Biochemist: The target is a bacterial threonine transporter, possibly just one domain of it: MRIYNTNPEIGCRILLLLGIVKEAYSAERLGYYDYFSLHLNDLKDGYEGLHPSNPNHSSEIIIKRKTIKNAITYLISKGLLTVVYSASGFKYKNTDLADHLIELLDNTYSLEYKKCVIEVDNFFRNMKDDDIKKYVTNNIGKWVGQFEDEGD

The starting minibinder is: MRRRRRRRRRRERQRRPRFRLMLGLIKGFPNGDDEGKKFYKEFEKMPDEDGSPEDFIDFMDKFFDYVLRYLRRRR

This is the structural model for those sequences.
Amino acid sequence: MRIYNTNPEIGCRILLLLGIVKEAYSAERLGYYDYFSLHLNDLKDGYEGLHPSNPNHSSEIIIKRKTIKNAITYLISKGLLTVVYSASGFKYKNTDLADHLIELLDNTYSLEYKKCVIEVDNFFRNMKDDDIKKYVTNNIGKWVGQFEDEGD
Amino acid sequence: MRRRRRRRRRRERQRRPRFRLMLGLIKGFPNGDDEGKKFYKEFEKMPDEDGSPEDFIDFMDKFFDYVLRYLRRRR
């Protein structure tokens, strides 16, 4: 399967996500939040993922970083995100136009995605970006023991 | 080898599951102005699985621009 990630689709998920957390996030944090929002069962037992499970979880997480950065660039070019400069790097937040677009994203999938974002945020909101990264690194072995990525 | 002759339905227009937000936006967006109606007609012609993924991505990008122009024009 080729990786065909459409910037509008992934961008709209990012907008929904930022609409829930109401805070500027780094690209890396957005990537983790989006991944776990789509695969909540990786984070909490007893939940189902919105997307099919992938046996190559760390590969998917890594691929998603590039895809998230491309979607962020796309959203900035459309006036849907703005850049917030911080000591730890660039963060991104929704513009007013994005808030109006979000109101059009009201189907069942959008509602379920937002519910998943809330659960992910409950898990991570007291963790800094580096804490989330350490959590993911420490727990990748539980999901798939083959995802030590040495050259990536 | 069971080829069906369903000319109107050519293997059914399959929605791509990973485009769920944009498909919902297309299906739910008002067909109010002439530009929007053209996008809807183009979407109905678009091949599902046999078409070029780049053509579908390009369509979605152009449709998204149309939606943003629509939102910017509203008061």
């Amino acid at each position: 399967m080729r990786i065909y990630n459409t910037n509008p689709e992934i961008g709209c998920r990012i907008l929904l996500l930022l609409g829930i957390v109401k805070e500027a996030y780094s690209a890396e944090r957005l990537g983790y939040y989006d991944y776990f929002s789509l695969h909540l069962n990786d984070l909490k037992d007893g939940y189902e993922g919105l997307h099919p499970s992938n046996p190559n979880h760390s590969s998917e997480i890594i691929i998603k970083r590039k895809t998230i950065k491309n979607a962020i660039t796309y959203l900035i070019s459309k006036g849907l995100l703005t850049v917030v400069y911080s000591a730890s790097g660039f963060k991104y937040k929704n513009t007013d136009l994005a808030d109006h677009l979000i109101e059009l994203l009201d189907n069942t999938y959008s509602l379920e995605y937002k519910k998943c974002v809330i659960e992910v945020d409950n898990f991570f909101r007291n963790m800094k970006d580096d804490d989330i990264k350490k959590y993911v690194t420490n727990n990748i072995g539980k999901w798939v023991g083959q995802f030590e990525d040495e050259g990536d | 080898m069971r080829r069906r002759r369903r000319r109107r339905r050519r293997r059914e227009r399959q929605r791509r599951p990973r485009f769920r937000l944009m498909l919902g936006l297309i299906k739910g967006f008002p067909n109010g102005d002439d530009e929007g109606k053209k996008f809807y007609k183009e979407f109905e012609k678009m091949p599902d699985e046999d078409g070029s993924p780049e053509d579908f991505i390009d369509f979605m990008d152009k449709f998204f621009d149309y939606v943003l122009r629509y939102l910017r024009r509203r008061r």

Structural biologist: All structures and binding effects here are computed predictions, not experimental measurements.

Biochemist: What do the binder mutations Phe64Leu and Val67Leu do?

Structural biologist: Predicted binding is essentially unchanged, so the starting design remains the baseline. In the binder's fourth helix, Leu64 keeps target Tyr74 and Leu101 but loses Pro8, Cys12 and Leu80. The longer Leu67 reaches target Leu101 and Leu104, perhaps compensating.

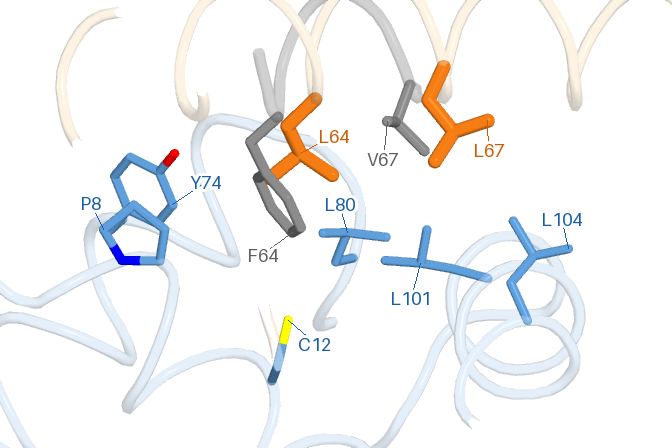
Phe64Leu and Val67Leu near target Tyr74, Leu101 and Leu104, with old side chains gray, new ones orange and target residues blue. Each close-up shows one of several predicted models, with close polar atoms joined by dashes; the text goes by what most predictions agree on, which may be fewer bonds.

Biochemist: What about Asp61Glu with Arg75Met?

Structural biologist: The predicted effect is positive, and this becomes the baseline. Glu61 trades a hydrogen bond to target Tyr74 for contact with Tyr4. At the binder's tail, Arg75 has no stable partner, whereas Met75 lies against target Asp96, Leu97 and His100. That added packing may explain the gain, though neither mutation is tested alone.

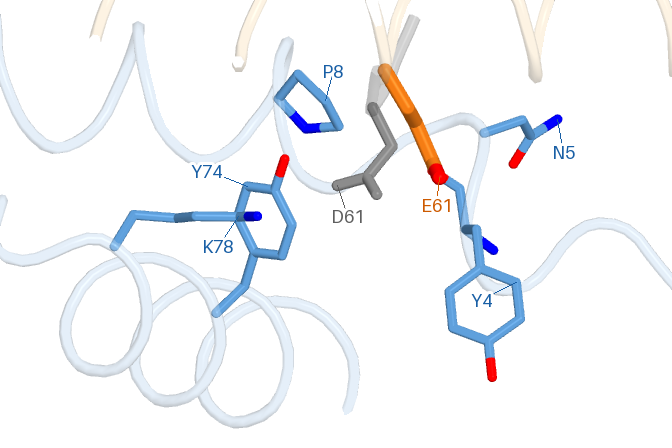
Asp61Glu with target Tyr4, Tyr74 and Lys78.

Biochemist: And Gln14Glu with Arg18Ala?

Structural biologist: The predicted effect is neutral, and the baseline stays. Binder position 14, in the first helix, makes no lasting contact, and loop position 18 only grazes the target with either side chain.

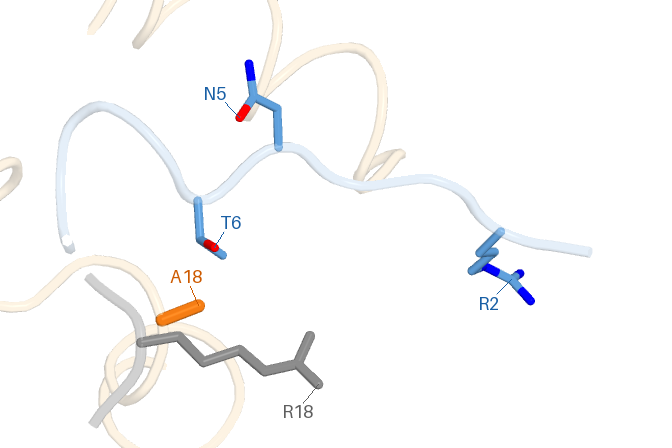
Arg18Ala with target Arg2, Asn5 and Thr6.

Biochemist: How do Phe19Gln and Leu68Val fare?

Structural biologist: Predicted binding holds level, so neither is kept. Gln19 adds a hydrogen bond from the binder's loop to target Thr6, while the shorter Val68 largely loses touch with target Lys78 and Leu80. The two may cancel.

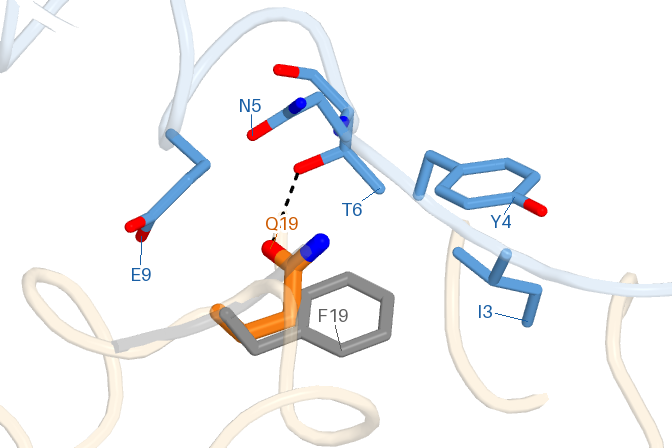
Phe19Gln with target Thr6 and Glu9.

Biochemist: Suppose we combine Arg18Leu, Ile57Ser, Leu68Asp and Leu71Val?

Structural biologist: The predicted effect is strongly negative, and the baseline stands. No reliable binding arrangement emerges, so there are no new contacts to read. Plausibly, Asp68 puts a charge beside target Leu80, and Val71 falls short of target Leu97, Leu101 and Leu104.

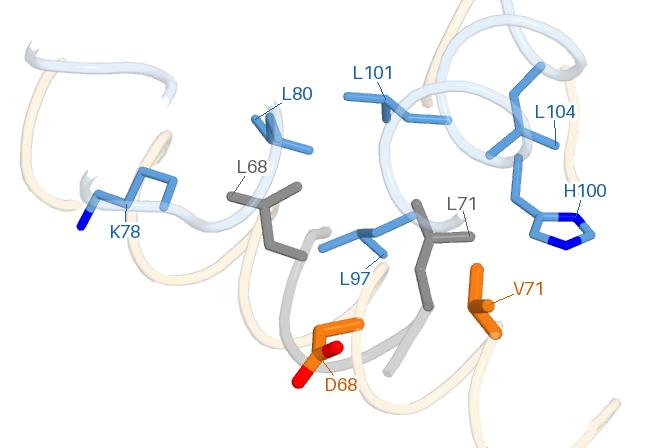
Leu71Val and Leu68Asp with target Lys78, Leu80, Leu97 and Leu101.

Biochemist: What happens with Arg20Glu, Met22His, Phe29Val and Arg72Val?

Structural biologist: This design is predicted to bind more weakly and is set aside. The binder shifts, and its second helix loses backbone hydrogen bonds to target Glu9 and Asn107, although His22 bonds to Thr6. Val29 scarcely reaches target Leu104, and Val72 cannot replace arginine's hydrogen bond to the target's Lys78 backbone.

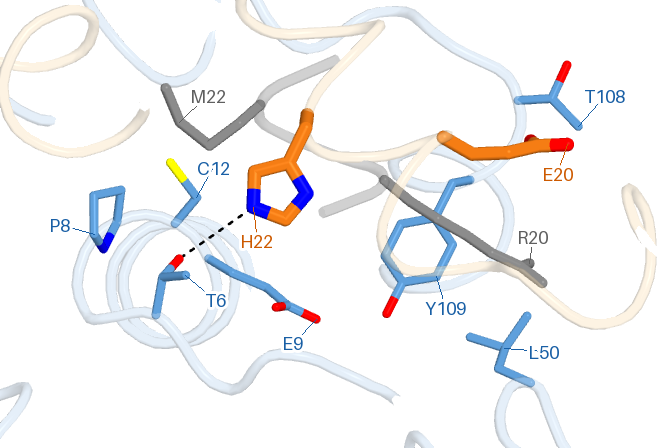
Met22His and Arg20Glu with target Thr6, Glu9 and Tyr109.

Biochemist: And Met60Tyr, Glu61Leu, Phe64Ser and Leu71Met?

Structural biologist: The predicted effect is sharply negative, so we keep the baseline. The binder repositions: Tyr60 and Leu61 meet target Leu105, Ser64 bonds to Asn107, and Met71 moves to His51 and Pro52. Swapping a large hydrophobic ring for serine may remove an anchor for the fourth helix.

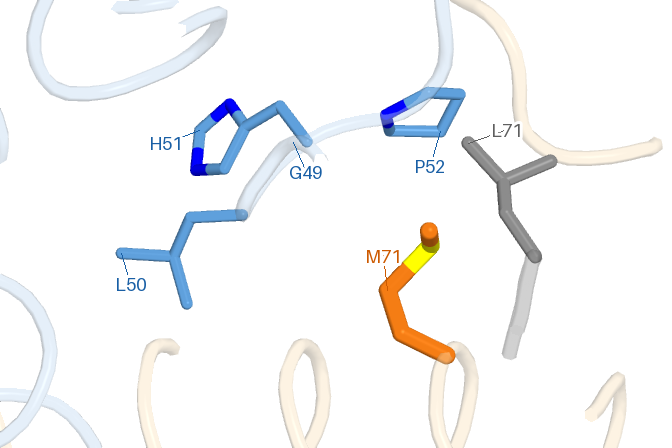
Leu71Met near target His51 and Pro52, with the old binder overlaid on the new pose.

Biochemist: What comes of Phe19Val, Arg20Glu, Leu21Glu and Leu71Met?

Structural biologist: Binding is predicted to be weaker, and none carries forward. Binder Leu21 normally nestles among target Glu9, Cys12, Arg13, Leu16, Tyr109 and Ser110. In the shifted complex, Glu21 retains only Tyr109 and Glu20 loses its contacts, while Met71 keeps its neighbours. Two acids near target Glu9 are probably unfavorable.

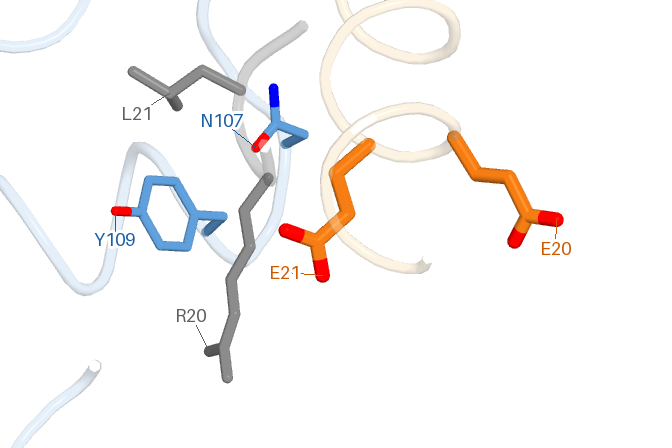
Leu21Glu and Arg20Glu near target Asn107 and Tyr109, with the old binder overlaid on the new pose.

Biochemist: Take Leu25Asp, Glu61Gln, Phe64Tyr and Arg72Phe.

Structural biologist: That design is predicted to bind far more weakly and is dropped. It has no dependable placement, so explanations are tentative. Asp25 would bring charge against target Leu104 and Leu105, Tyr64 would add a hydroxyl to a largely hydrophobic site, and Phe72 would forfeit arginine's hydrogen bond.

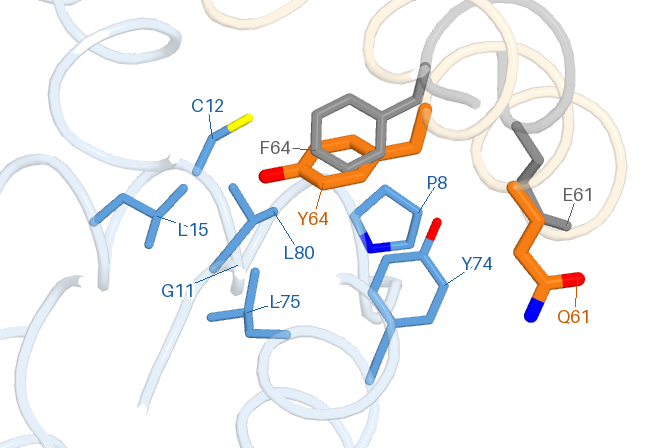
Phe64Tyr and Glu61Gln with target Pro8, Cys12, Tyr74 and Leu80.

Biochemist: What about Arg18Ala with Pro30Ala?

Structural biologist: This pair is predicted to bind more tightly, giving a new baseline. Neither alanine makes substantial target contact, though binder Phe56 gains target Thr6 and Glu61 gains Tyr74. The contacts offer no clear cause. Arg18Ala is neutral alongside Gln14Glu, so removing proline may help by steadying the second helix.

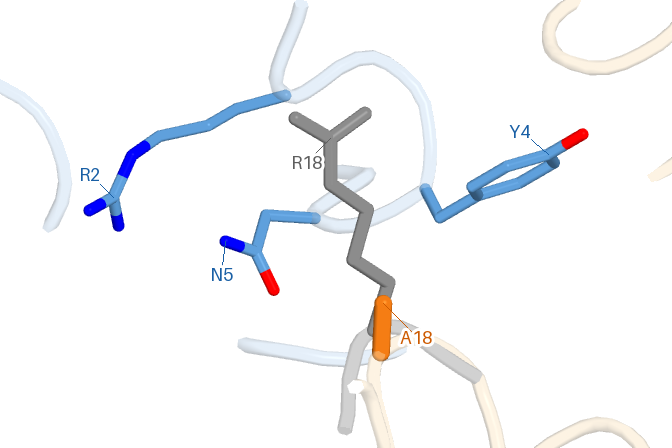
Arg18Ala with target Arg2, Tyr4 and Asn5.

Biochemist: And Gln14Glu, Arg20Pro, Gly28Lys and Lys38Arg?

Structural biologist: The predicted effect is positive, and all four join the baseline. Lys28 reaches from the second helix to target Leu104 and forms a salt bridge with Asp106, where glycine offers nothing. Pro20 loses the backbone bond to target Glu9 but keeps Asn107 and Tyr109, and proline often suits a helix's start. Binder positions 14 and 38 lack steady contacts. Lys28 is a plausible contributor, but it is not isolated.

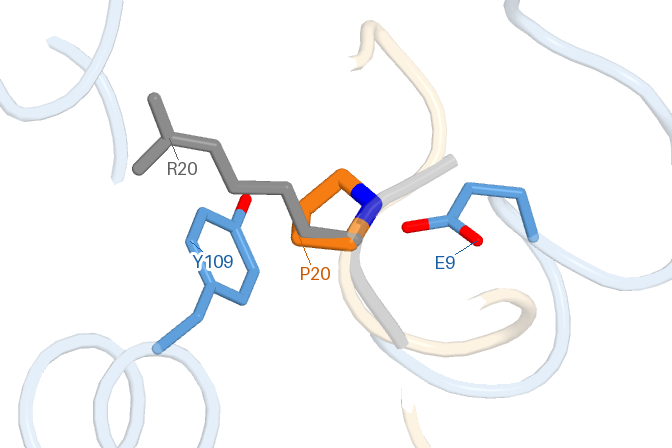
Arg20Pro with target Glu9 and Tyr109.

Biochemist: How about Glu61Gln with Leu68Phe?

Structural biologist: The predicted effect is negative, leaving the baseline in place. Gln61 draws away from target Pro8 and Tyr74, while Phe68 touches target Lys78 and Leu80 just as leucine does. Lost packing, lost charge or the bulkier ring could be responsible.

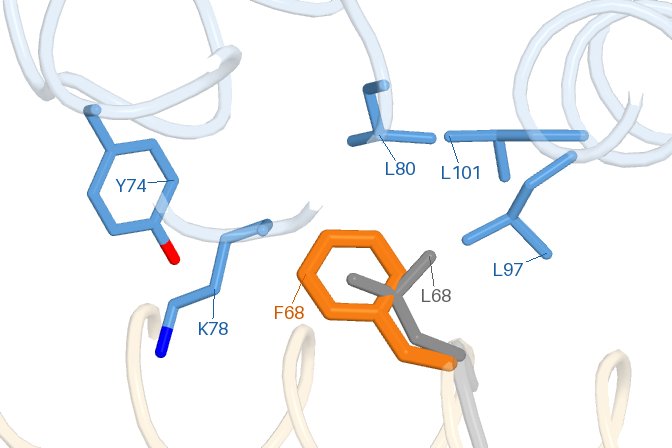
Leu68Phe with target Lys78, Leu80 and Leu97.

Biochemist: What do Leu21Phe and Leu25Glu give?

Structural biologist: Much weaker predicted binding, so both are discarded. Phe21 keeps most of leucine's neighbours, but binder residues 21 and 22 lose their backbone bonds to target Glu9. Glu25 bonds to target Asn107, yet abandons Leu104 and sits near Asp106, where like charges probably repel.

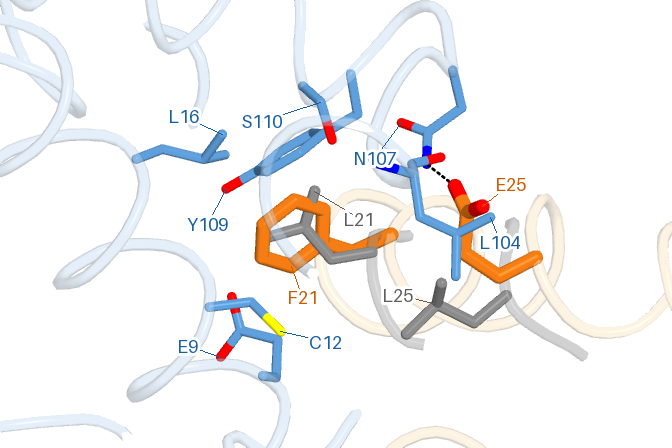
Leu21Phe and Leu25Glu with target Glu9, Cys12, Leu104 and Asn107.

Biochemist: And Ile57Val with Glu61Asp?

Structural biologist: Predicted binding stays about the same, as does the baseline. Binder position 57 only brushes target Thr6 either way. Asp61 exchanges packing against target Pro8 and Tyr74 for a hydrogen bond to Tyr74 and a salt bridge with Lys78, so either acid seems acceptable.

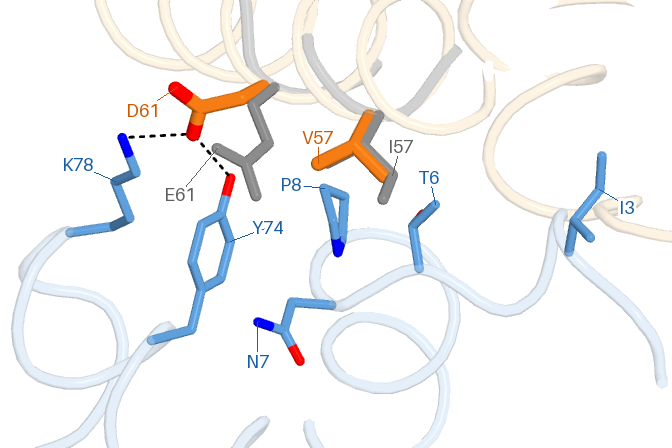
Glu61Asp and Ile57Val with target Thr6, Tyr74 and Lys78.

Biochemist: What follows from Phe19Trp, Leu21Glu, Phe56His and Leu71Arg?

Structural biologist: The binder is predicted to bind more weakly, and the baseline holds. Trp19 and His56 stay by the target's N-terminal stretch. Glu21 pairs with target Arg13 but crowds the like-charged Glu9 and loses Cys12 and Leu16. Arg71 pairs with target Glu103 but loses Leu101. The salt bridges apparently fail to repay the lost hydrophobic packing.

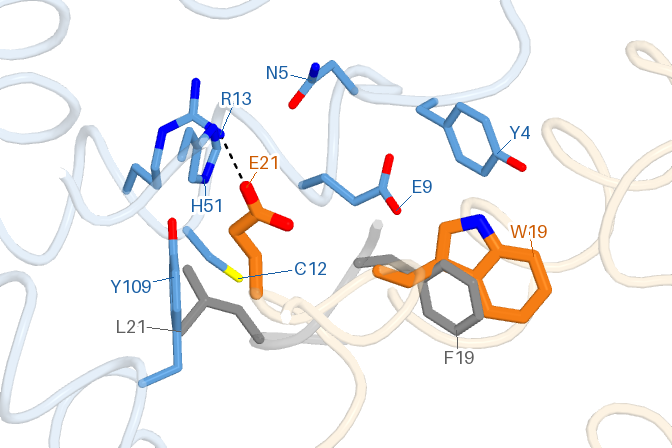
Leu21Glu and Phe19Trp with target Glu9, Cys12 and Arg13.

Biochemist: Consider Leu25Phe with Leu71Ile.

Structural biologist: The predicted effect is neutral, so neither is adopted. Phe25 adds target Leu101 to Leu104 and Leu105, and Ile71 preserves all of leucine's partners. This leucine-rich target surface seems to accept some variety in hydrophobic shape.

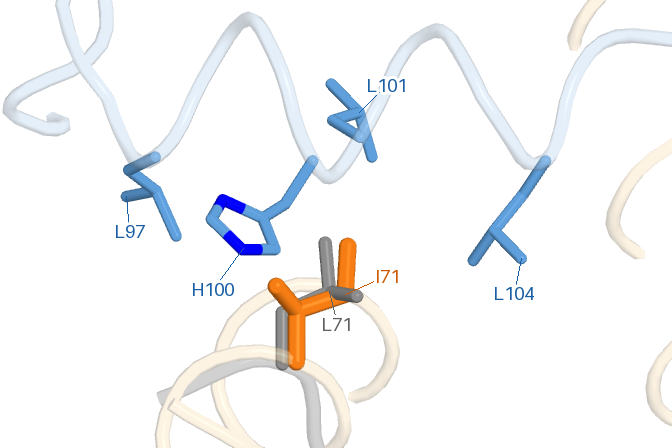
Leu71Ile with target Leu97, His100, Leu101 and Leu104.

Biochemist: And Pro20Glu, Leu25Met, Phe64Met and Leu71Met?

Structural biologist: The predicted effect is negative, and we stay with the baseline. Glu20 restores a backbone bond to target Glu9, and Met25 and Met71 keep their predecessors' contacts. Met64, however, holds only target Pro8, losing Cys12, Tyr74, Leu80 and Leu101, which may be the main cost.

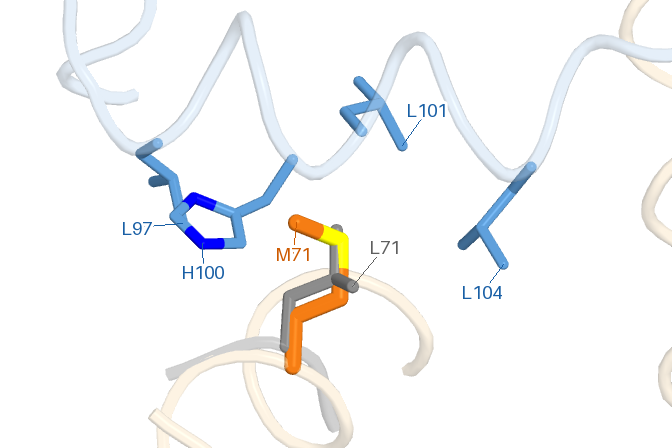
Leu71Met with target Leu97, His100, Leu101 and Leu104.

Biochemist: What about Glu12Leu, Phe19Gln, Met22Val and Gly24Asn?

Structural biologist: Predicted binding is about equal, so the baseline is retained. Leu12 has no stable target contact, and Val22 preserves methionine's contacts with target Pro8 and Glu9. Gln19 hydrogen bonds to target Ile3 and Thr6, and Asn24 to Asp106 and Asn107. Such bonds may merely replace bonds to water.

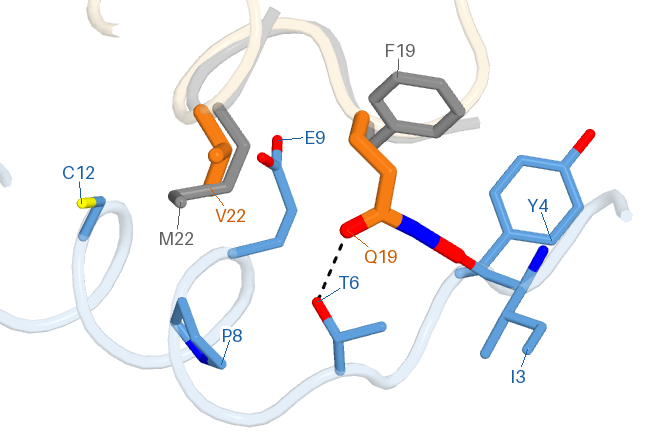
Phe19Gln and Met22Val with target Ile3, Thr6, Pro8 and Glu9.

Biochemist: Which design is best overall?

Structural biologist: The one carrying Gln14Glu, Arg18Ala, Arg20Pro, Gly28Lys, Pro30Ala, Lys38Arg, Asp61Glu and Arg75Met. It has a confidently modelled interface and is predicted to bind much more tightly than the start: MRRRRRRRRRRERERRPAFPLMLGLIKKFANGDDEGKRFYKEFEKMPDEDGSPEDFIDFMEKFFDYVLRYLRRRM

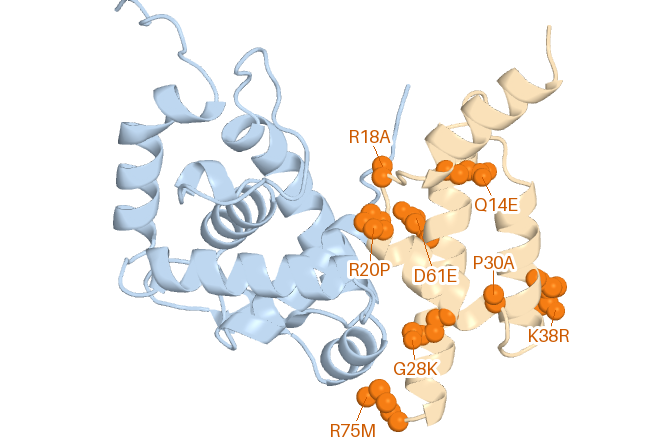
The final complex, with the target pale blue, the binder pale orange and side chains that differ from the start as orange spheres.

Biochemist: So what does this target want from a binder?

Structural biologist: The predictions favor hydrophobic side chains on two helices. In the binder's second helix, that means leucine at 21 against target Cys12, Leu16 and Tyr109, and leucine or phenylalanine at 25 against Leu104 and Leu105. In the fourth, it means Phe64 spanning target Pro8, Tyr74 and Leu101, Leu68 by Leu80, and leucine or isoleucine at 71, with Met75 extending the patch to Leu97 and His100.

Around that core, they favor the binder's backbone bonds to target Glu9 and Asn107, Lys28 facing target Asp106, an acid at 61 by target Tyr74, and Asp65 and Arg72 engaging target Lys78. They disfavor charge at binder positions 21, 25, 68 and 71, and serine, tyrosine or methionine at 64, although each of those warnings comes from designs with several mutations.